Designing a nanobody against a Frankia plasmid stabilization protein

The target is a plasmid stabilization protein from Frankia, or possibly one domain of it.

Target sequence, numbered sequentially: MSDLYDVQWSRSARRAIAEELPESVASAVLKLATGPLREEPRRVGKPLHEPFDGLWSARRATYRVIYSIDDDKRLVMIEMVKRRRHSYRP

Starting nanobody (the binder), also numbered sequentially rather than by an antibody scheme: QVQLQESGGGLVQPGGSLRLSCAASGSDVSTSIVGWYRQAPGKQREPVAISLPSGTTRYAEPVKGRFTISRDNAQNKVYLQMNSLKPEDTAVYYCWLLSKYSPPASWGQGTQVTVSS

Predicted structure:
């Protein structure tokens, strides 16, 4: 029925999954990106508040994936993969 | 630990321009979400601009078309170019940074911008 979203990655996020994250975490993030984020990006994450208005966060274990959604382009842009244990909510 | 230092504020006439600078240490600007807030006397802080690692920028409505946020990843700095300044832009301006390693968003100490004739 509705088209899936395309998922793109910032250079920083791309490097994280390729080089920085543990293999199991990188695999979990890729599964999120290739499935639920493409299908229902607003259901799998939560909107962030000021000053991060317009950004979303989806949690996987000790990591958060921070992304934006562009409905006109049907695009999810993954901006950052951040360690949840040491993160604060704004 | 992340440290942020704003500079470039001052007194300027309406219609003038200023460029604010924010020097960061302890984290890479290139991989961080960065932005600017401002706070006028007796008012709540309000967002001004945000820059995302993808290169996407966003602006608060009152400053759209007049202010431009930018990065210098090589010097690890964030800038705010402010053009067509108005008296209502008078405030203390703060840069902030959220890195993927630092627990809270880090904030600078602020720089005063005063727009008056």
């Amino acid at each position: 029925m509705s088209d899936l979203y395309d998922v793109q990655w910032s250079r920083s996020a791309r490097r994280a999954i390729a080089e920085e994250l543990p293999e199991s975490v990188a695999s979990a993030v890729l599964k999120l990106a290739t499935g639920p984020l493409r299908e229902e990006p607003r259901r799998v994450g939560k909107p962030l508040h000021e000053p991060f208005d317009g950004l979303w966060s989806a949690r996987r274990a000790t990591y958060r994936v921070i992304y934006s959604i562009d409905d006109d382009k049907r695009l999810v842009m993954i901006e950052m993969v951040k360690r949840r244990r040491h993160s604060y909510r704004p | 630990q992340v440290q942020l230092q704003e500079s470039g504020g001052g007194l300027v006439q309406p219609g003038g321009s200023l460029r604010l600078s924010c020097a960061a240490s302890g984290s890479d600007v290139s991989t961080s979400i960065v932005g600017w807030y401002r706070q006028a006397p007796g008012k709540q802080r309000e967002p001004v601009a945000i820059s995302l690692p993808s290169g996407t920028t966003r602006y608060a409505e009152p400053v759209k078309g007049r202010f431009t946020i930018s990065r210098d990843n090589a010097q690890n700095k964030v800038y705010l170019q402010m053009n067509s300044l108005k008296p209502e832009d008078t405030a203390v301006y703060y840069c902030w940074l959220l890195s993927k390693y630092s627990p809270p968003a880090s904030w600078g100490q602020g720089t005063q911008v005063t727009v008056s004739s």

Every structure and every verdict on binding here comes from computation, not measurement.

Round 1. The replacement is R58H, in the binder's CDR2. The arginine rests against G54 in a target loop and forms a hydrogen bond with its backbone. The R58H variant is predicted to be less able to bind the target. Histidine makes no lasting contact, probably because it is too short to reach the loop as arginine does. The starting sequence remains the working design, the one on which each replacement is made and against which it is judged.

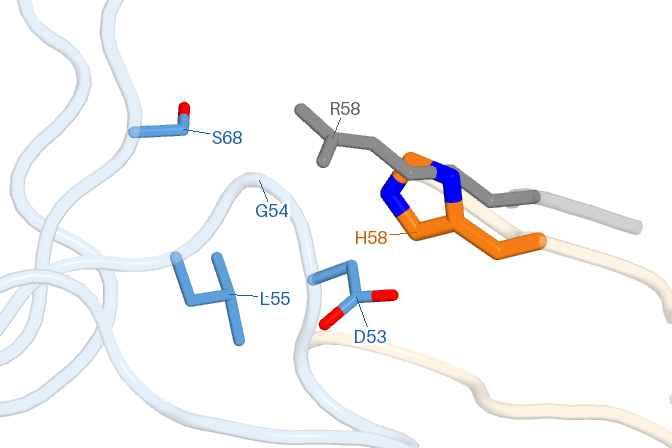
R58H beside target D53, G54, L55 and S68, with the old side chain in gray, the new one in orange and the target's residues in blue. In every panel, a dashed line is a polar contact in that particular model; only those that persist from model to model count as bonds in the text.

Round 2. L52F puts an aromatic ring in CDR2, where the binder's leucine lies against target L55 and E79. With this variant, predicted affinity falls far below that of the working design. The model gives no reliable placement of the binder, so there are no new contacts from which to read a cause. L52 stays.

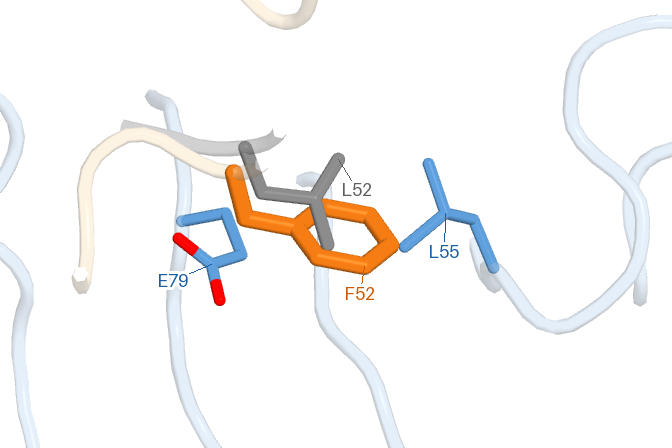
L52F with target L55 and E79.

Round 3. S54M also lies in CDR2. The binder's serine touches target M77 and forms hydrogen bonds to E79 through both its backbone and its side chain. In the model, S54M sharply reduces binding, and no convincing complex emerges. Methionine has no hydroxyl to offer E79, and its length may crowd a spot where the binder comes close to a target strand. The serine is kept.

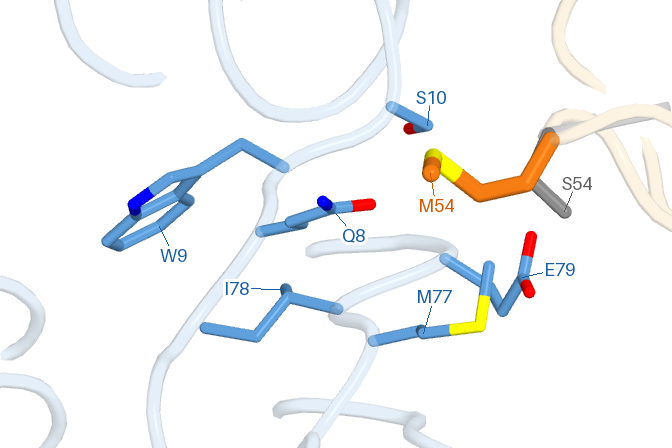
S54M near target S10, M77 and E79.

Round 4. L52E places a negative charge at the binder position that packs against target L55 and E79. Under L52E, the interface is expected to become much weaker. The binder again has no dependable pose. A plausible reason is that glutamate suits neither neighbor, being a poor partner for the nonpolar L55 and repelling E79. The working design is unchanged.

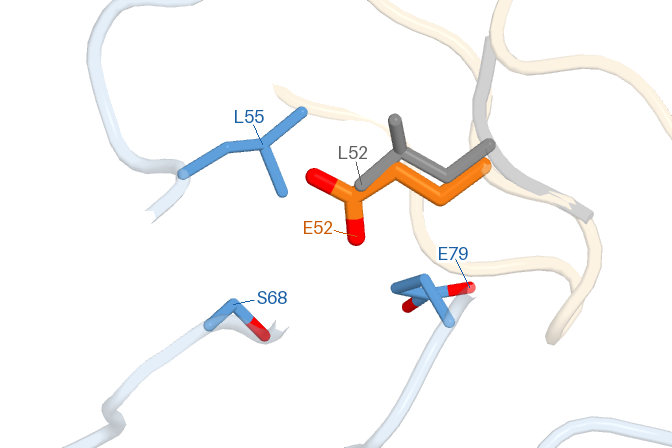
L52E with target L55, S68 and E79.

Round 5. S54T adds a methyl group to the binder serine that touches target M77 and bonds to E79. The S54T variant is predicted to be far less able to bind, and its position on the target is left unresolved. Threonine still has a hydroxyl, so that group alone is evidently not enough. The branch next to the backbone may clash with the target or turn the hydroxyl away from E79. S54 stays.

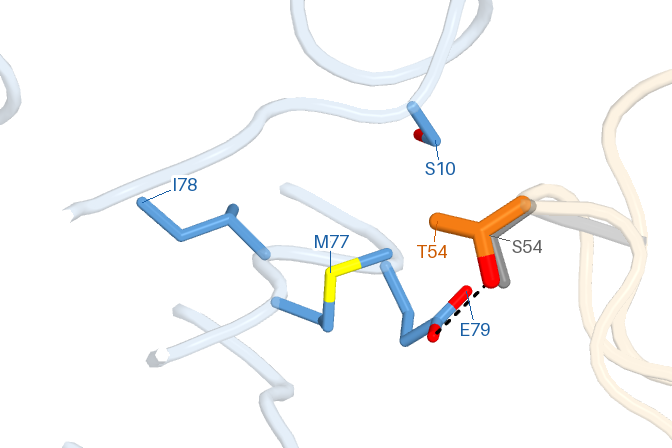
S54T with target S10, M77, I78 and E79.

Round 6. K100Y changes a CDR3 lysine that forms a salt bridge with E20, on a target helix, and packs against target M80 and K82. Computed affinity decreases relative to the working design. The tyrosine lies against target L21, V81 and K82, and binder P53 picks up a contact with target S12. However, the salt bridge is gone, as is a backbone hydrogen bond from binder S102 to target K82. The new packing apparently cannot make up for these polar interactions, and the lysine is retained.

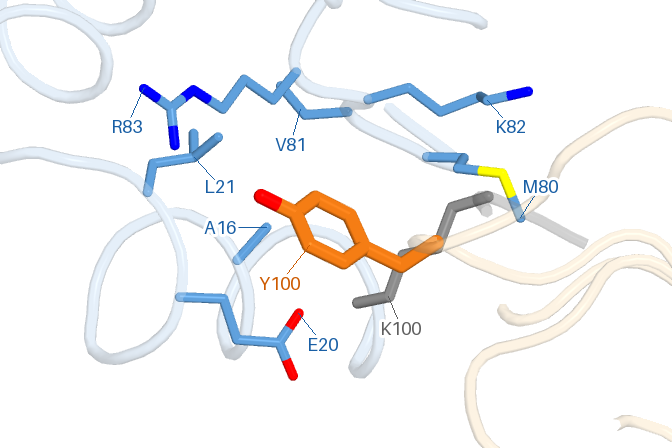
K100Y among target E20, L21, M80, V81 and K82.

Round 7. L98F enlarges a CDR3 side chain that sits against target F52 and K82. The modelled effect is to boost binding. Phenylalanine keeps those neighbors and also reaches target M80, although binder R58 loses its hydrogen bond to the backbone of target G54. The ring probably covers this largely nonpolar patch more fully than leucine does. L98F enters the working design.

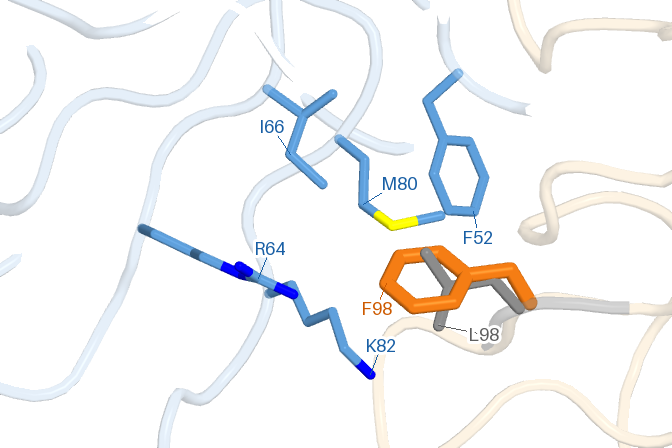
L98F with target F52, M80 and K82.

Round 8. S54A removes the hydroxyl from the binder serine that lies on target M77 and bonds to E79. Under S54A, the interface is expected to become much weaker. Alanine packs against target S10 and M77 and keeps the backbone hydrogen bond to E79, but the side-chain bond is lost. Together with the methionine and threonine results, this suggests that the position needs both a hydroxyl and a small, unbranched shape. The serine remains.

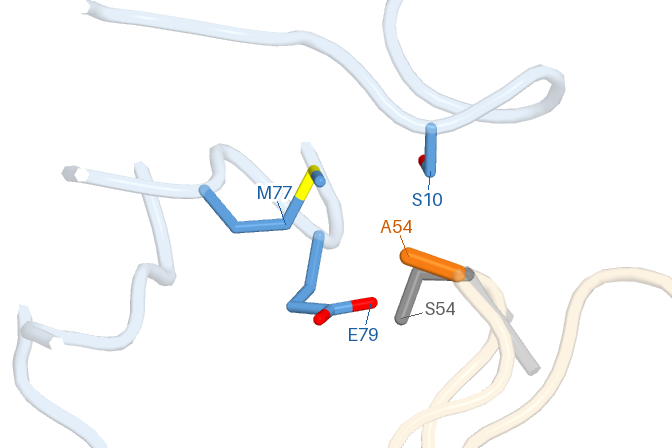
S54A with target S10, M77 and E79.

Round 9. Y101D alters a CDR3 tyrosine that, in the working design, forms a hydrogen bond with target E20. The Y101D variant is predicted to be better able to bind. The aspartate makes a salt bridge with target R83 and a backbone hydrogen bond to target R85. A negative charge seems well matched to this arginine-rich stretch, enough to outweigh the lost bond to E20. The working design now carries L98F + Y101D.

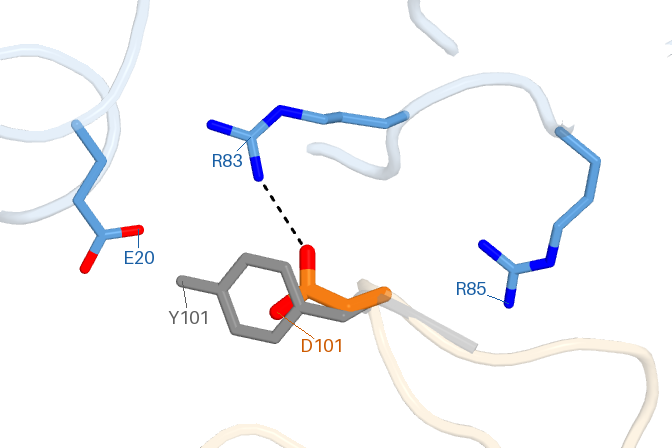
Y101D with target E20, R83 and R85.

Round 10. L52Y returns to the binder leucine that lies against target L55 and E79. Predicted affinity roughly matches that of the working design. Tyrosine touches the same target residues, and binder I50 gains a contact with target F52. A ring can therefore be accommodated here, so bulk alone does not account for the phenylalanine result in round 2. The contacts do not explain the difference, and the two rings are tested on different working designs. With no clear gain, L52 stays.

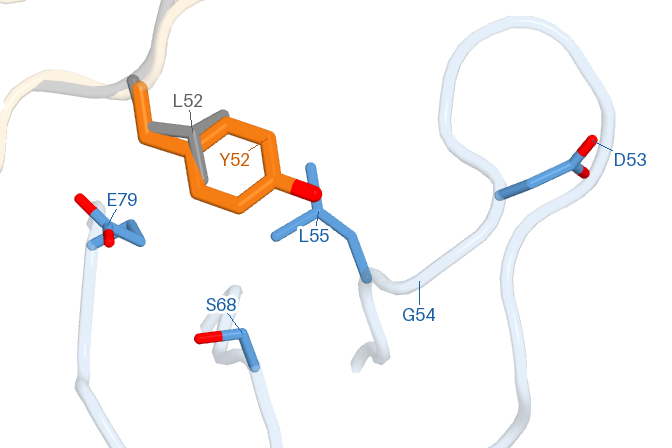
L52Y near target G54, L55 and E79.

Round 11. I33T puts a smaller, polar side chain in CDR1, where the isoleucine now packs against target F52 and M80. In the model, I33T greatly reduces binding, and the binder finds no trustworthy pose. Threonine is branched like isoleucine, but it probably offers too little nonpolar surface to these hydrophobic neighbors. I33 is kept.

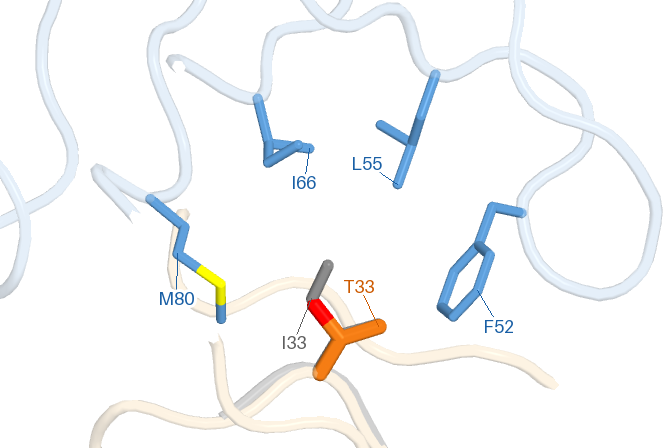
I33T, with the variant laid onto the working design's pose, beside target F52, L55, I66 and M80.

Round 12. T31Y enlarges a CDR1 residue that touches S12 on a target helix. Under T31Y, the interface is expected to become neither appreciably stronger nor weaker. The tyrosine spreads over target R11, S12 and R15 and makes a backbone hydrogen bond to S12, which binder P53 now touches too. Meanwhile, binder S102 loses its backbone bond to target K82. The gains and the loss may cancel, a reminder that broader contact need not improve a prediction. T31 stays.

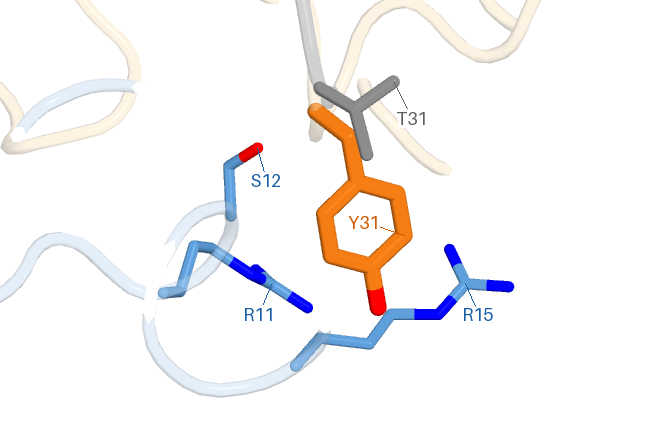
T31Y with target R11, S12 and R15.

Round 13. P53Y exchanges a CDR2 proline that rests on target E79. The P53Y variant is predicted to be far less able to bind. The tyrosine packs against target E79 and M80 and makes a backbone hydrogen bond to E79, but the whole binder shifts. In the framework, Y37 and P47 gain contacts with target D53, and R45 forms a salt bridge with target E50. Binder T31 leaves target S12, I33 leaves target M80, and R58 loses the hydrogen bond it has been making to the backbone of target D53. The compact, rigid proline probably helps seat CDR2 so that the other contacts line up, and it is retained.

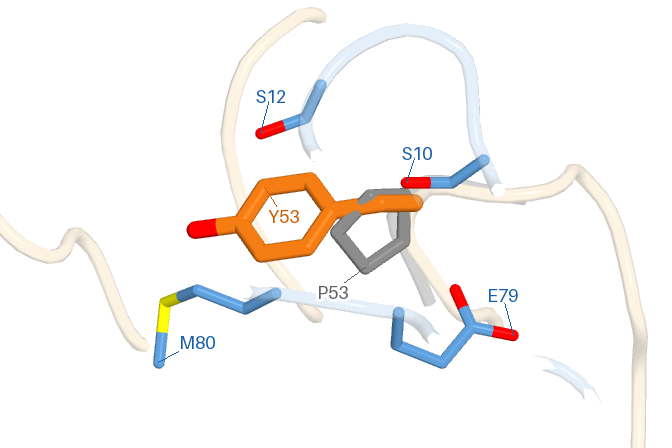
P53Y with target S10, S12, E79 and M80.

Round 14. A105L lengthens a CDR3 alanine that has no consistent contact with the target. Computed affinity increases relative to the working design. The leucine reaches target P51 and F52, the loop residues that binder W96 also touches. It likely extends the hydrophobic cluster over surface that alanine is too short to cover. The working design becomes L98F + Y101D + A105L.

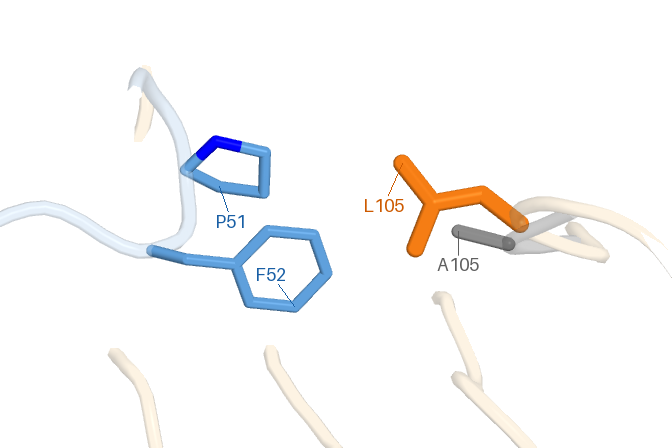
A105L with target P51 and F52.

Round 15. I33A shortens the CDR1 side chain that packs against target F52 and M80. The modelled effect is a large drop in binding. Alanine only grazes those residues, and binder Y37 loses both its hydrogen bond to target E50 and its packing against E50 and P51. As with threonine, the likely fault is too little nonpolar bulk, which here seems to loosen the neighboring framework contacts as well. I33 stays.

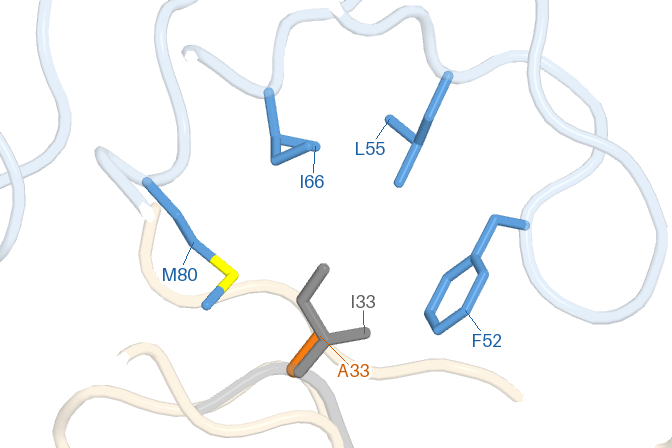
I33A with target F52, L55, I66 and M80.

Round 16. K100T replaces the CDR3 lysine that pairs with target E20 and lies against M80. Under K100T, the interface is expected to become weaker. Threonine touches only target K82, and binder F98 loses its own contact with that residue. Tyrosine and threonine differ greatly in size, yet both give up the salt bridge, which points to the value of a long, positively charged side chain. K100 is kept.

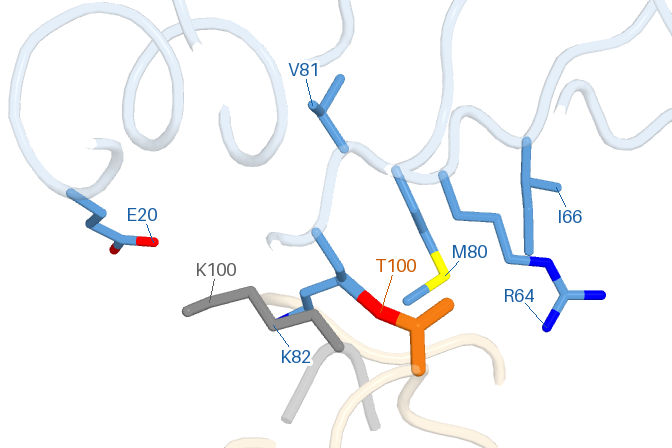
K100T near target E20, M80 and K82.

The best design overall is L98F + Y101D + A105L, with all its replacements in CDR3. It is predicted to bind far better than the starting nanobody, and its interface is modelled with confidence.

Final sequence: QVQLQESGGGLVQPGGSLRLSCAASGSDVSTSIVGWYRQAPGKQREPVAISLPSGTTRYAEPVKGRFTISRDNAQNKVYLQMNSLKPEDTAVYYCWLFSKDSPPLSWGQGTQVTVSS

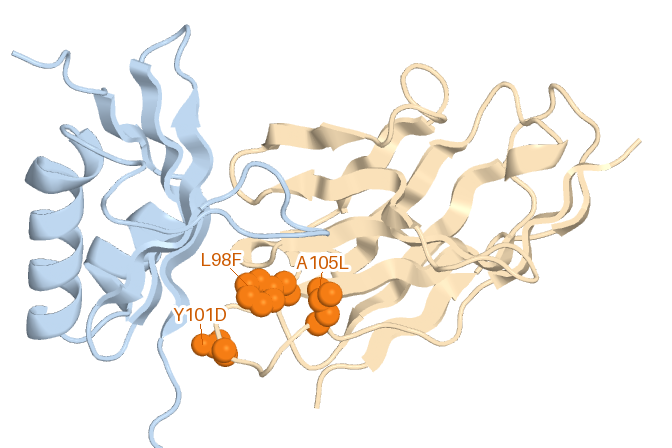
The whole final complex, with the target in pale blue, the binder in pale orange and the side chains that differ from the start as orange spheres.

For this target, the predictions favor generous hydrophobic coverage of its P51, F52 and M80. On the binder, that means isoleucine at 33, phenylalanine at 98 and leucine at 105, alongside the untested W96. They also favor complementary charges in CDR3: a lysine at 100 facing target E20, and an aspartate at 101 near target R83. The aspartate's role is less certain, since its round 9 contacts are not evident in the final model.

In CDR2, the predictions favor serine at 54 to bond with target E79, proline at 53 beside it, and arginine at 58 to reach the target loop at D53 and G54. Leucine suits position 52 and threonine suits 31, with tyrosine tolerated at either but bringing no predicted gain. The changes to avoid are a smaller side chain at 33, phenylalanine or glutamate at 52, tyrosine at 53, histidine at 58, loss of the charge at 100, and any of the tested departures from serine at 54, however conservative they look.